Mutating a minibinder against a response regulator receiver domain

Target sequence: MNNKHKILYVDDEKINRTIFEIVFASKYDIFIASDGYEGLNILDENPDILIVISDMSMPGLNGIEFIEKAKEAHPLKKYYMLSGFQITPEIETKIENGLILKYFEKPLNKQEIETEIEKHN

Starting binder, 91 residues: MLKKYIEKAIKKLEKYIKENGDPDDSDKEFLKFLKKFKKVIEENKEEGLKFLKKFANFYFRQNGQDEIAEEFIEGIENGDVEEVFKKYFLQ

The two are predicted to dock like this:
Amino acid sequence: MNNKHKILYVDDEKINRTIFEIVFASKYDIFIASDGYEGLNILDENPDILIVISDMSMPGLNGIEFIEKAKEAHPLKKYYMLSGFQITPEIETKIENGLILKYFEKPLNKQEIETEIEKHN
Amino acid sequence: MLKKYIEKAIKKLEKYIKENGDPDDSDKEFLKFLKKFKKVIEENKEEGLKFLKKFANFYFRQNGQDEIAEEFIEGIENGDVEEVFKKYFLQ
């Protein structure tokens, strides 16, 4: 039986997805999506994924749009952003309103993300 | 040649893990990177160098070694990738 937390990571760049897997797959059960629609499908098919981390800049659904749709369908999952861009007032509002629990900056920080994940489980 | 140095790094790290263990999995994670890097750069040098750049940025900045990250990335961009790889990954 697998006691690992299940995490969905959504990012349109293959290198970013690969690094995330290298860093976290020994400790967590990692699911990967290359866009927001694939991410939504994975969440629908895997209700035990409780932790969702998304890049901001993606074609199609951007990270905010993806998380909004995902939270509408899955309101109890925990949503985070991992982005190479500085936080904006719009993103700060989404955190204040509870859409996004935390905004992480790239390059990813393994301990920061693990601490946040373990805090909420 | 860069491939030769990657292979040396893999063998050295495999030996180190066998002899000393890897209680926090950090050496196994780095080994996984080295093996993936070898495959990617063999298939496409430009993609391999992009991968190395992004991983080095994560790896060194996570350890508070921002100046090393900058030197490593600059070395890749200036065509000195073998020198920075040897200096920081093949001690």

The target is a response regulator receiver domain-containing protein from Wenyingzhuangia. Its site combines a largely hydrophobic helix face (I15, T18, I19, I22, V23) with a stretch running from P107 to Q111. The binder meets it mainly through helices 2 and 3.

All structures and binding outcomes here come from computation, and none has been measured. Each trial mutates the incumbent, the best binder so far, and is compared with it.

1. In binder helix 3, K50 grazes target I15, and F51 packs against target I15, T18, I19 and I22. How do K50R and F51I affect predicted binding strength? It falls sharply, and no reliable pose emerges. Isoleucine probably cannot span the patch that the ring covers, though the two mutations are not separated.

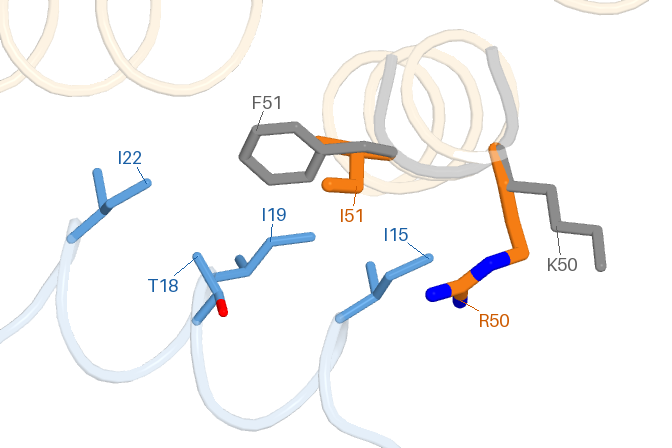
F51I and K50R with target I15, T18, I19 and I22; close-ups show old side chains in gray, new ones in orange and target residues in blue. The close-ups each come from a single predicted structure, whose polar contacts are dashed; the text follows the consensus of the predictions, so the two can differ.

2. F33, in binder helix 2, only brushes target I22. Is F33A bad news for predicted binding? Yes, very bad, and the binder's placement becomes uncertain. So light a contact hardly explains the loss; the ring may support the binder's own helix packing.

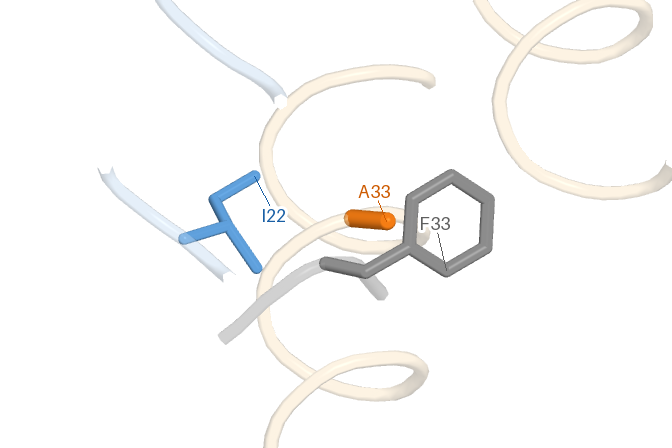
F33A with target I22.

3. F33Y keeps a ring at that same light contact with target I22. Which way does predicted binding move? Steeply downward, again without a dependable pose. The only addition is a hydroxyl, which suggests a snug, nonpolar pocket around this position.

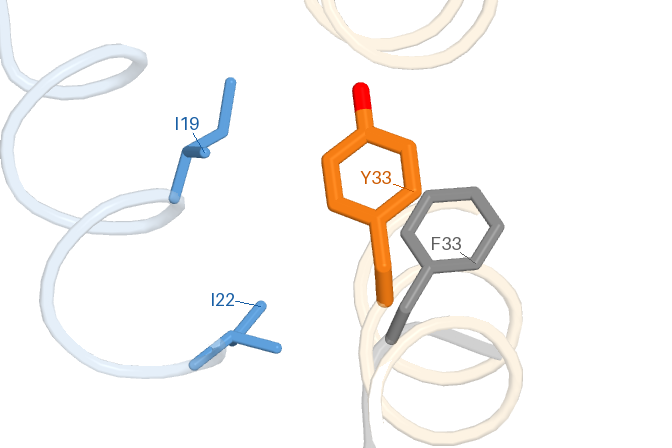
F33Y with target I19 and I22.

4. In binder helix 3, E47 skims target I15 and R61 rests on target P107. What is the impact of E47R and R61A? Predicted binding weakens greatly, with no settled complex. Either the charge reversal or the loss of the long side chain beside proline could be responsible.

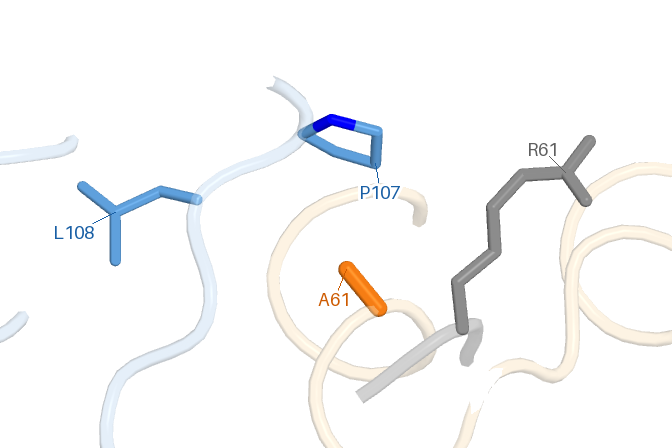
R61A with target P107 and L108.

5. Binder K8 in helix 1, and F72 and G75 in helix 4, have no lasting target contact. Do K8L, F72M and G75A harm predicted binding? Yes, severely, and the model cannot place the binder reliably. Interface contacts do not explain this; a disturbed binder fold might.

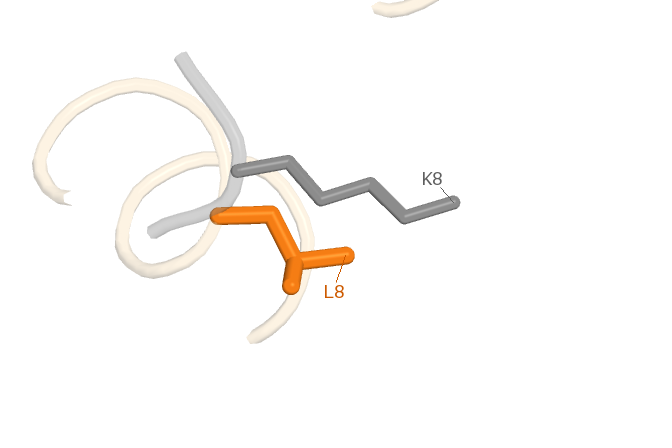
K8L, with no target residue close enough to draw.

6. Binder loop residue D25 grazes target S26, while F55 in helix 3 grazes target I19 and I22. Where do D25P and F55Q take predicted binding? Far downward, leaving the pose in doubt. Proline may constrain the loop, or polar glutamine may sit poorly beside two isoleucines.

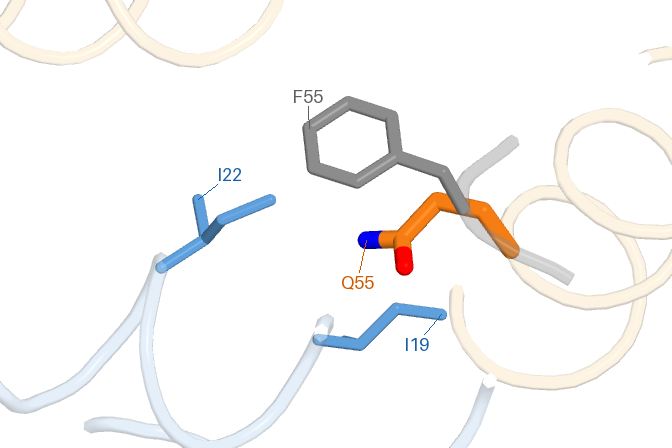
F55Q with target I19 and I22.

7. Binder R61 lies against target P107. What does R61K do to predicted binding strength? It stays about the same, and the incumbent is retained. Lysine also packs on P107, so a long, positively charged side chain appears sufficient without arginine's particular tip.

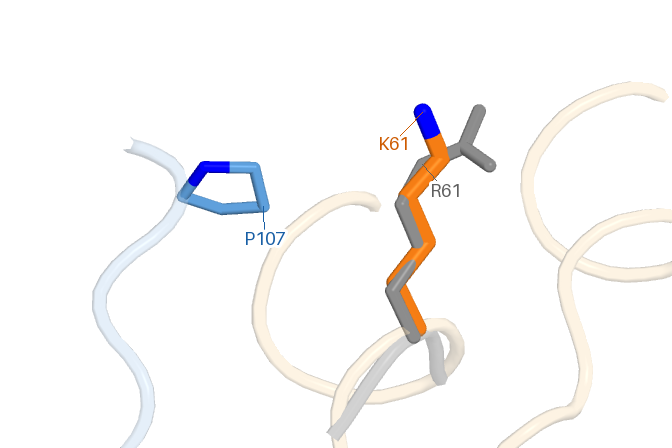
R61K with target P107.

8. In binder helix 3, F55 lightly touches target I19 and I22, and F58 packs against target V23 and L108. Are F55I and F58R bad news? Yes, predicted binding is much poorer, with no trustworthy pose. Two rings disappear together, and arginine probably brings charge into a hydrophobic spot.

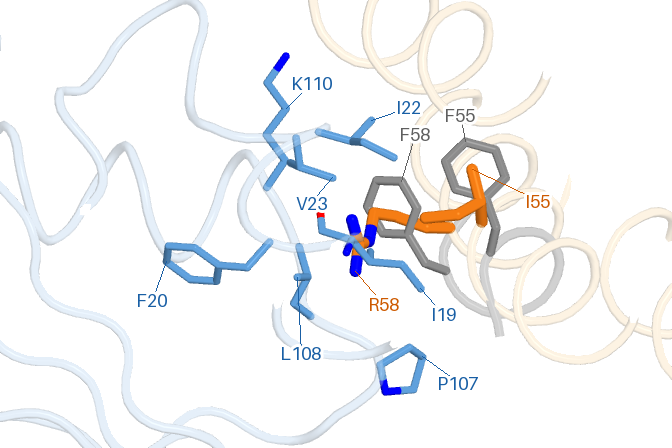
F58R and F55I with target I19, I22, V23 and L108.

9. D24E, F55L and F58E alter those same two rings, plus a binder loop residue that skims target K110. In which direction does predicted binding shift? Sharply downward, and no clear pose forms. Glutamate seems a poor partner for target V23 and L108, although any of the three mutations may contribute.

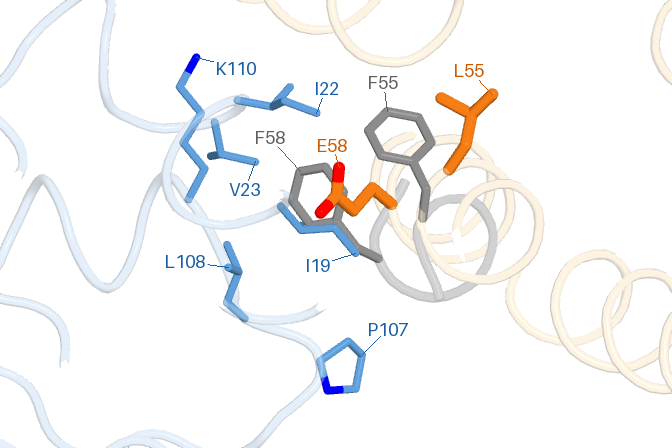
F58E and F55L with target I19, I22, V23 and L108.

10. Binder F58 bridges target V23 and L108. What is the impact of F58Y alone? Predicted binding strength rises greatly, and this variant becomes the incumbent. Tyrosine keeps both contacts, while binder E29 and K36 gain packing against target I22. The hydroxyl shows no specific hydrogen bond to the target, so the gain may come from a better seating of the binder.

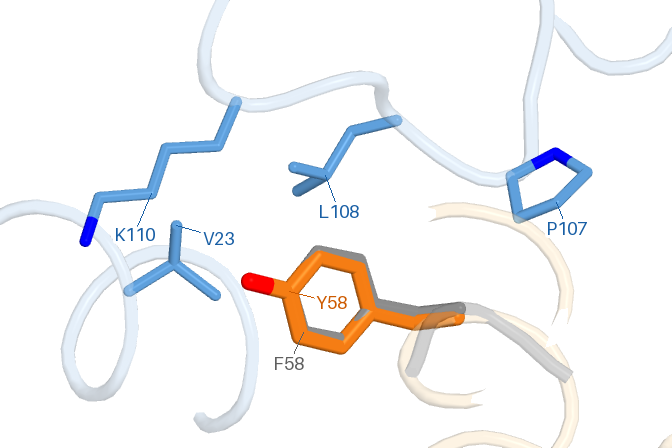
F58Y with target V23, P107, L108 and K110.

11. Binder E29 in helix 2 packs on target I22 and V23 and forms a salt bridge with target K110. Binder Q62 in helix 3 packs on K110 and hydrogen-bonds to its backbone, while D24 now has no steady contact. Do D24E, E29R and Q62Y hurt predicted binding? Yes, badly, and the pose is unresolved. Arginine may repel K110, and bulky tyrosine may spoil the backbone bond.

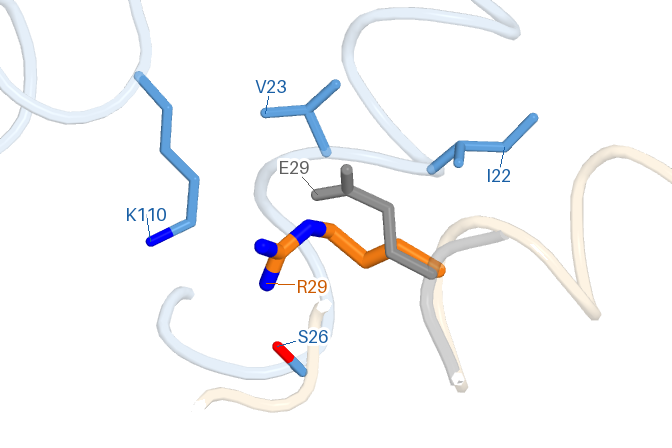
E29R with target I22, V23, S26 and K110.

12. Along binder helix 3, N57 packs on target P107, Y58 packs on target V23 and L108, and R61 grazes P107. Which way do N57V, Y58T and R61I send predicted binding? A long way down, with no convincing placement. Threonine probably cannot fill the ring's space, and three β-branched residues may also destabilize the helix.

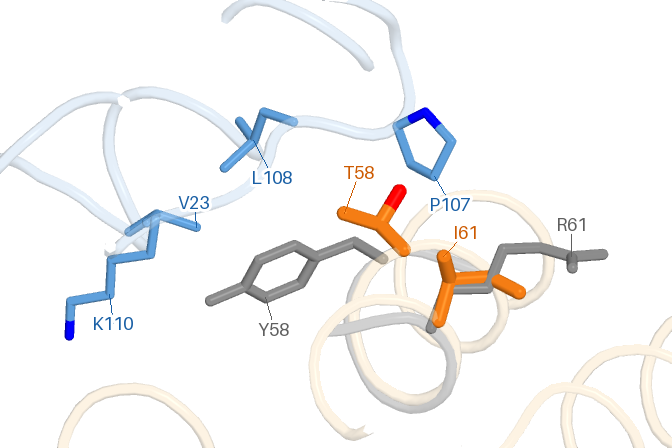
Y58T and R61I with target V23, P107 and L108.

13. Binder L13 in helix 1 makes no steady target contact, and F55 brushes target I19 and I22. How do L13K and F55Y affect predicted binding strength? It increases, and both mutations enter the incumbent. K13 remains off the interface, Y55 keeps the light contacts, and binder K36 picks up packing on target T18. The contacts do not reveal which mutation helps.

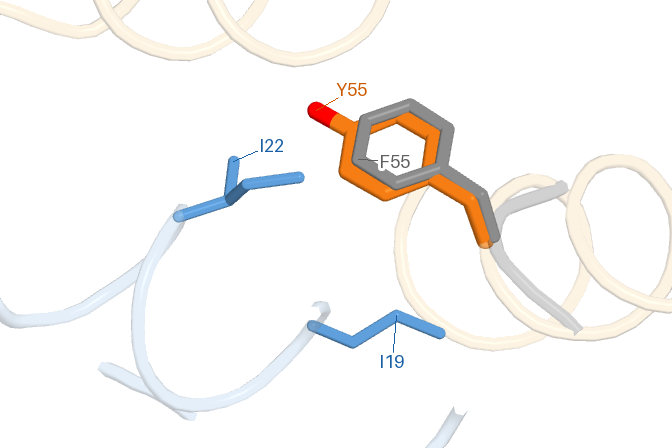
F55Y with target I19 and I22.

14. In binder helix 2, K36 packs on target T18 and E42 has no steady contact, while Q62 in helix 3 holds target K110. Are K36E, E42K and Q62N bad news? No, they are good news for predicted binding, and all three join the incumbent. E36 packs on target T18 and I22, K42 stays off the interface, and binder N57 packs on target P107. N62 hydrogen-bonds to the backbone of both target L108 and K110 and packs on N109. The shorter amide plausibly fits this backbone better, but the credit belongs to the set.

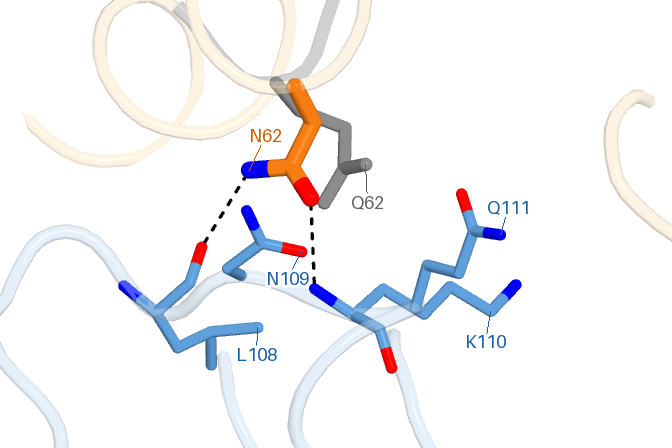
Q62N with target L108, N109, K110 and Q111.

15. Binder D25 now packs on target S26, F51 covers target I15, T18, I19 and I22, and R61 skims target P107. For D25E, F51N and R61F, which way does predicted binding go? Strongly downward, without a reliable pose. As in trial 1, losing the F51 ring is a likely cause, though again it is not isolated.

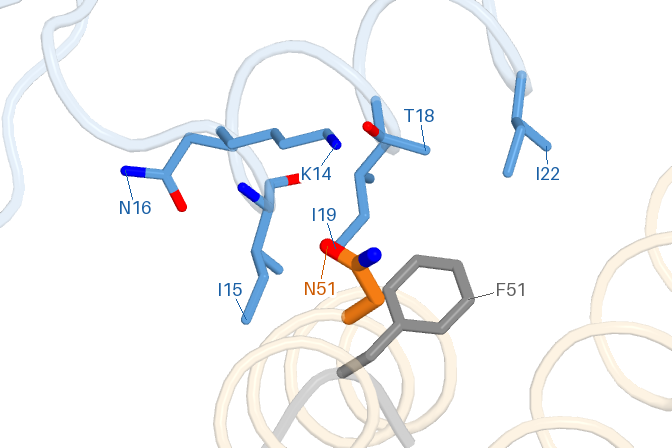
F51N with target I15, T18, I19 and I22.

16. Binder D25 packs on target S26, F33 on target I22, and E36 on target T18 and I22. What impact do D25G, F33L and E36I have? Predicted binding strength drops greatly. I36 keeps both contacts, but G25 and L33 lose theirs, and binder F51 comes away from I22. Leucine may be too small to maintain the packing around that isoleucine.

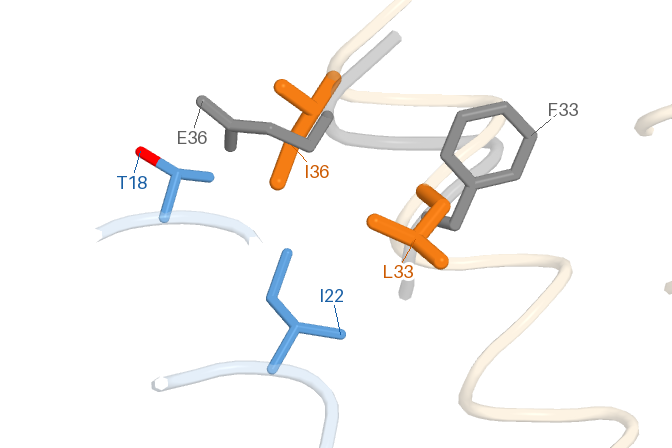
E36I and F33L with target T18 and I22.

17. Binder D25 meets target S26, K32 in helix 2 packs on target I22, and N62 bonds to the target backbone at L108 and K110. Do D25S, K32Q and N62D damage predicted binding? Yes, heavily. Q32 still packs on I22, but S25 only grazes S26, and D62 keeps just the K110 bond. Binder F33 and N57 also lose their packing on target I22 and P107, respectively. Aspartate lacks the amide's hydrogen-bond donor, which may account for the missing L108 bond.

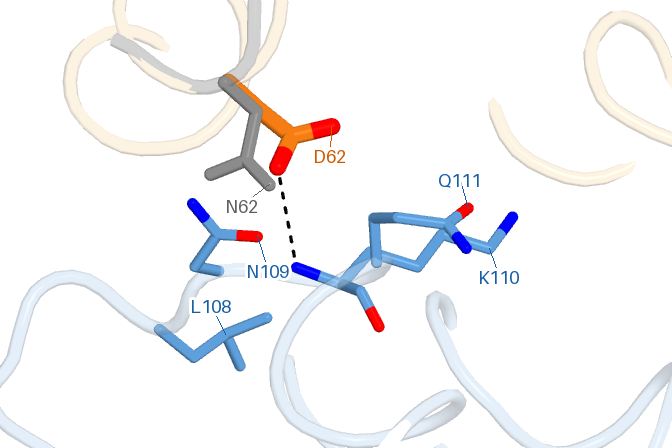
N62D with target L108, N109, K110 and Q111.

18. Binder K50 now packs on target I15. In which direction does K50M move predicted binding? Neither, to any clear degree, so the incumbent stands. Methionine makes the same contact, suggesting that it relies on the side chain's nonpolar length more than on charge.

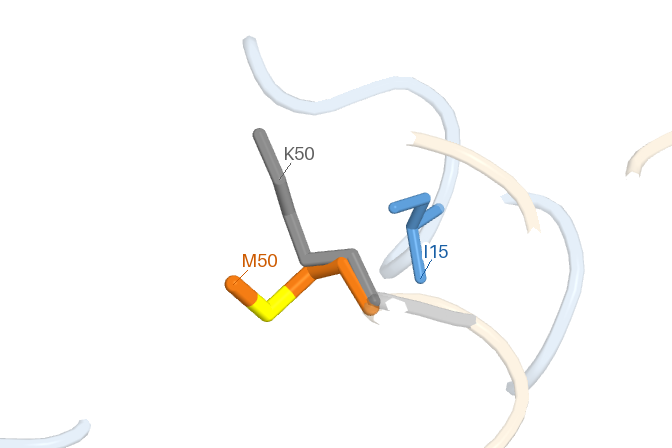
K50M with target I15.

19. Binder F33 packs on target I22, and N57 on target P107. What do F33E and N57L do to predicted binding strength? It decreases steeply, and the complex has no dependable pose. A charge in the apparently nonpolar pocket at position 33 is the likelier cause, though N57L is not tested alone.

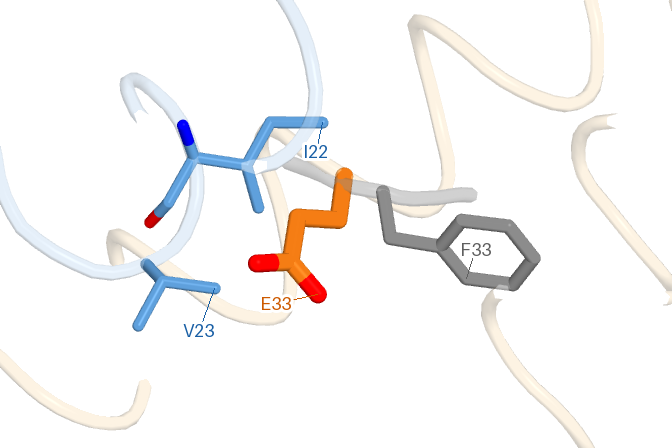
F33E with target I22 and V23.

The best design is the incumbent from trial 14, carrying L13K, K36E, E42K, F55Y, F58Y and Q62N. It is predicted to bind far better than the starting binder, and its interface is modelled with confidence.

Final sequence: MLKKYIEKAIKKKEKYIKENGDPDDSDKEFLKFLKEFKKVIKENKEEGLKFLKKYANYYFRNNGQDEIAEEFIEGIENGDVEEVFKKYFLQ

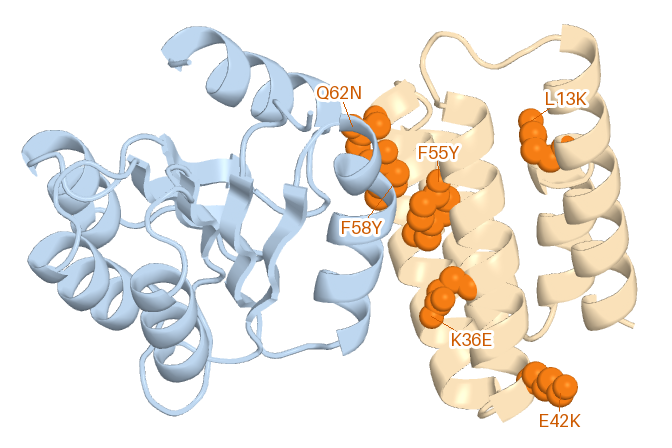
The final complex, with the target in pale blue, the binder in pale orange and side chains that differ from the start as orange spheres.

Against this target, the predictions favor aromatic rings over the hydrophobic helix. Binder F51 covers target I15, T18, I19 and I22, and Y58 bridges target V23 and L108, with tyrosine there the clearest single gain. Binder position 33 prefers phenylalanine even to tyrosine, while position 55 accommodates either ring.

Around that center, the favored design places polar side chains. Binder E29 pairs with target K110, binder K54 pairs with target E13 and hydrogen-bonds to N16, and the short amide of binder N62 holds the target backbone at L108 and K110. Binder D25, K32, E36 and N57 add packing at the rim. There is some freedom at binder position 50 (lysine or methionine) and position 61 (arginine or lysine).

The predictions argue against replacing the rings with smaller or charged residues, putting a positive charge opposite target K110, or trading N62 for an acid, although most of these changes are seen only in combination. They also favor caution away from the interface, where mutations can still cost predicted binding.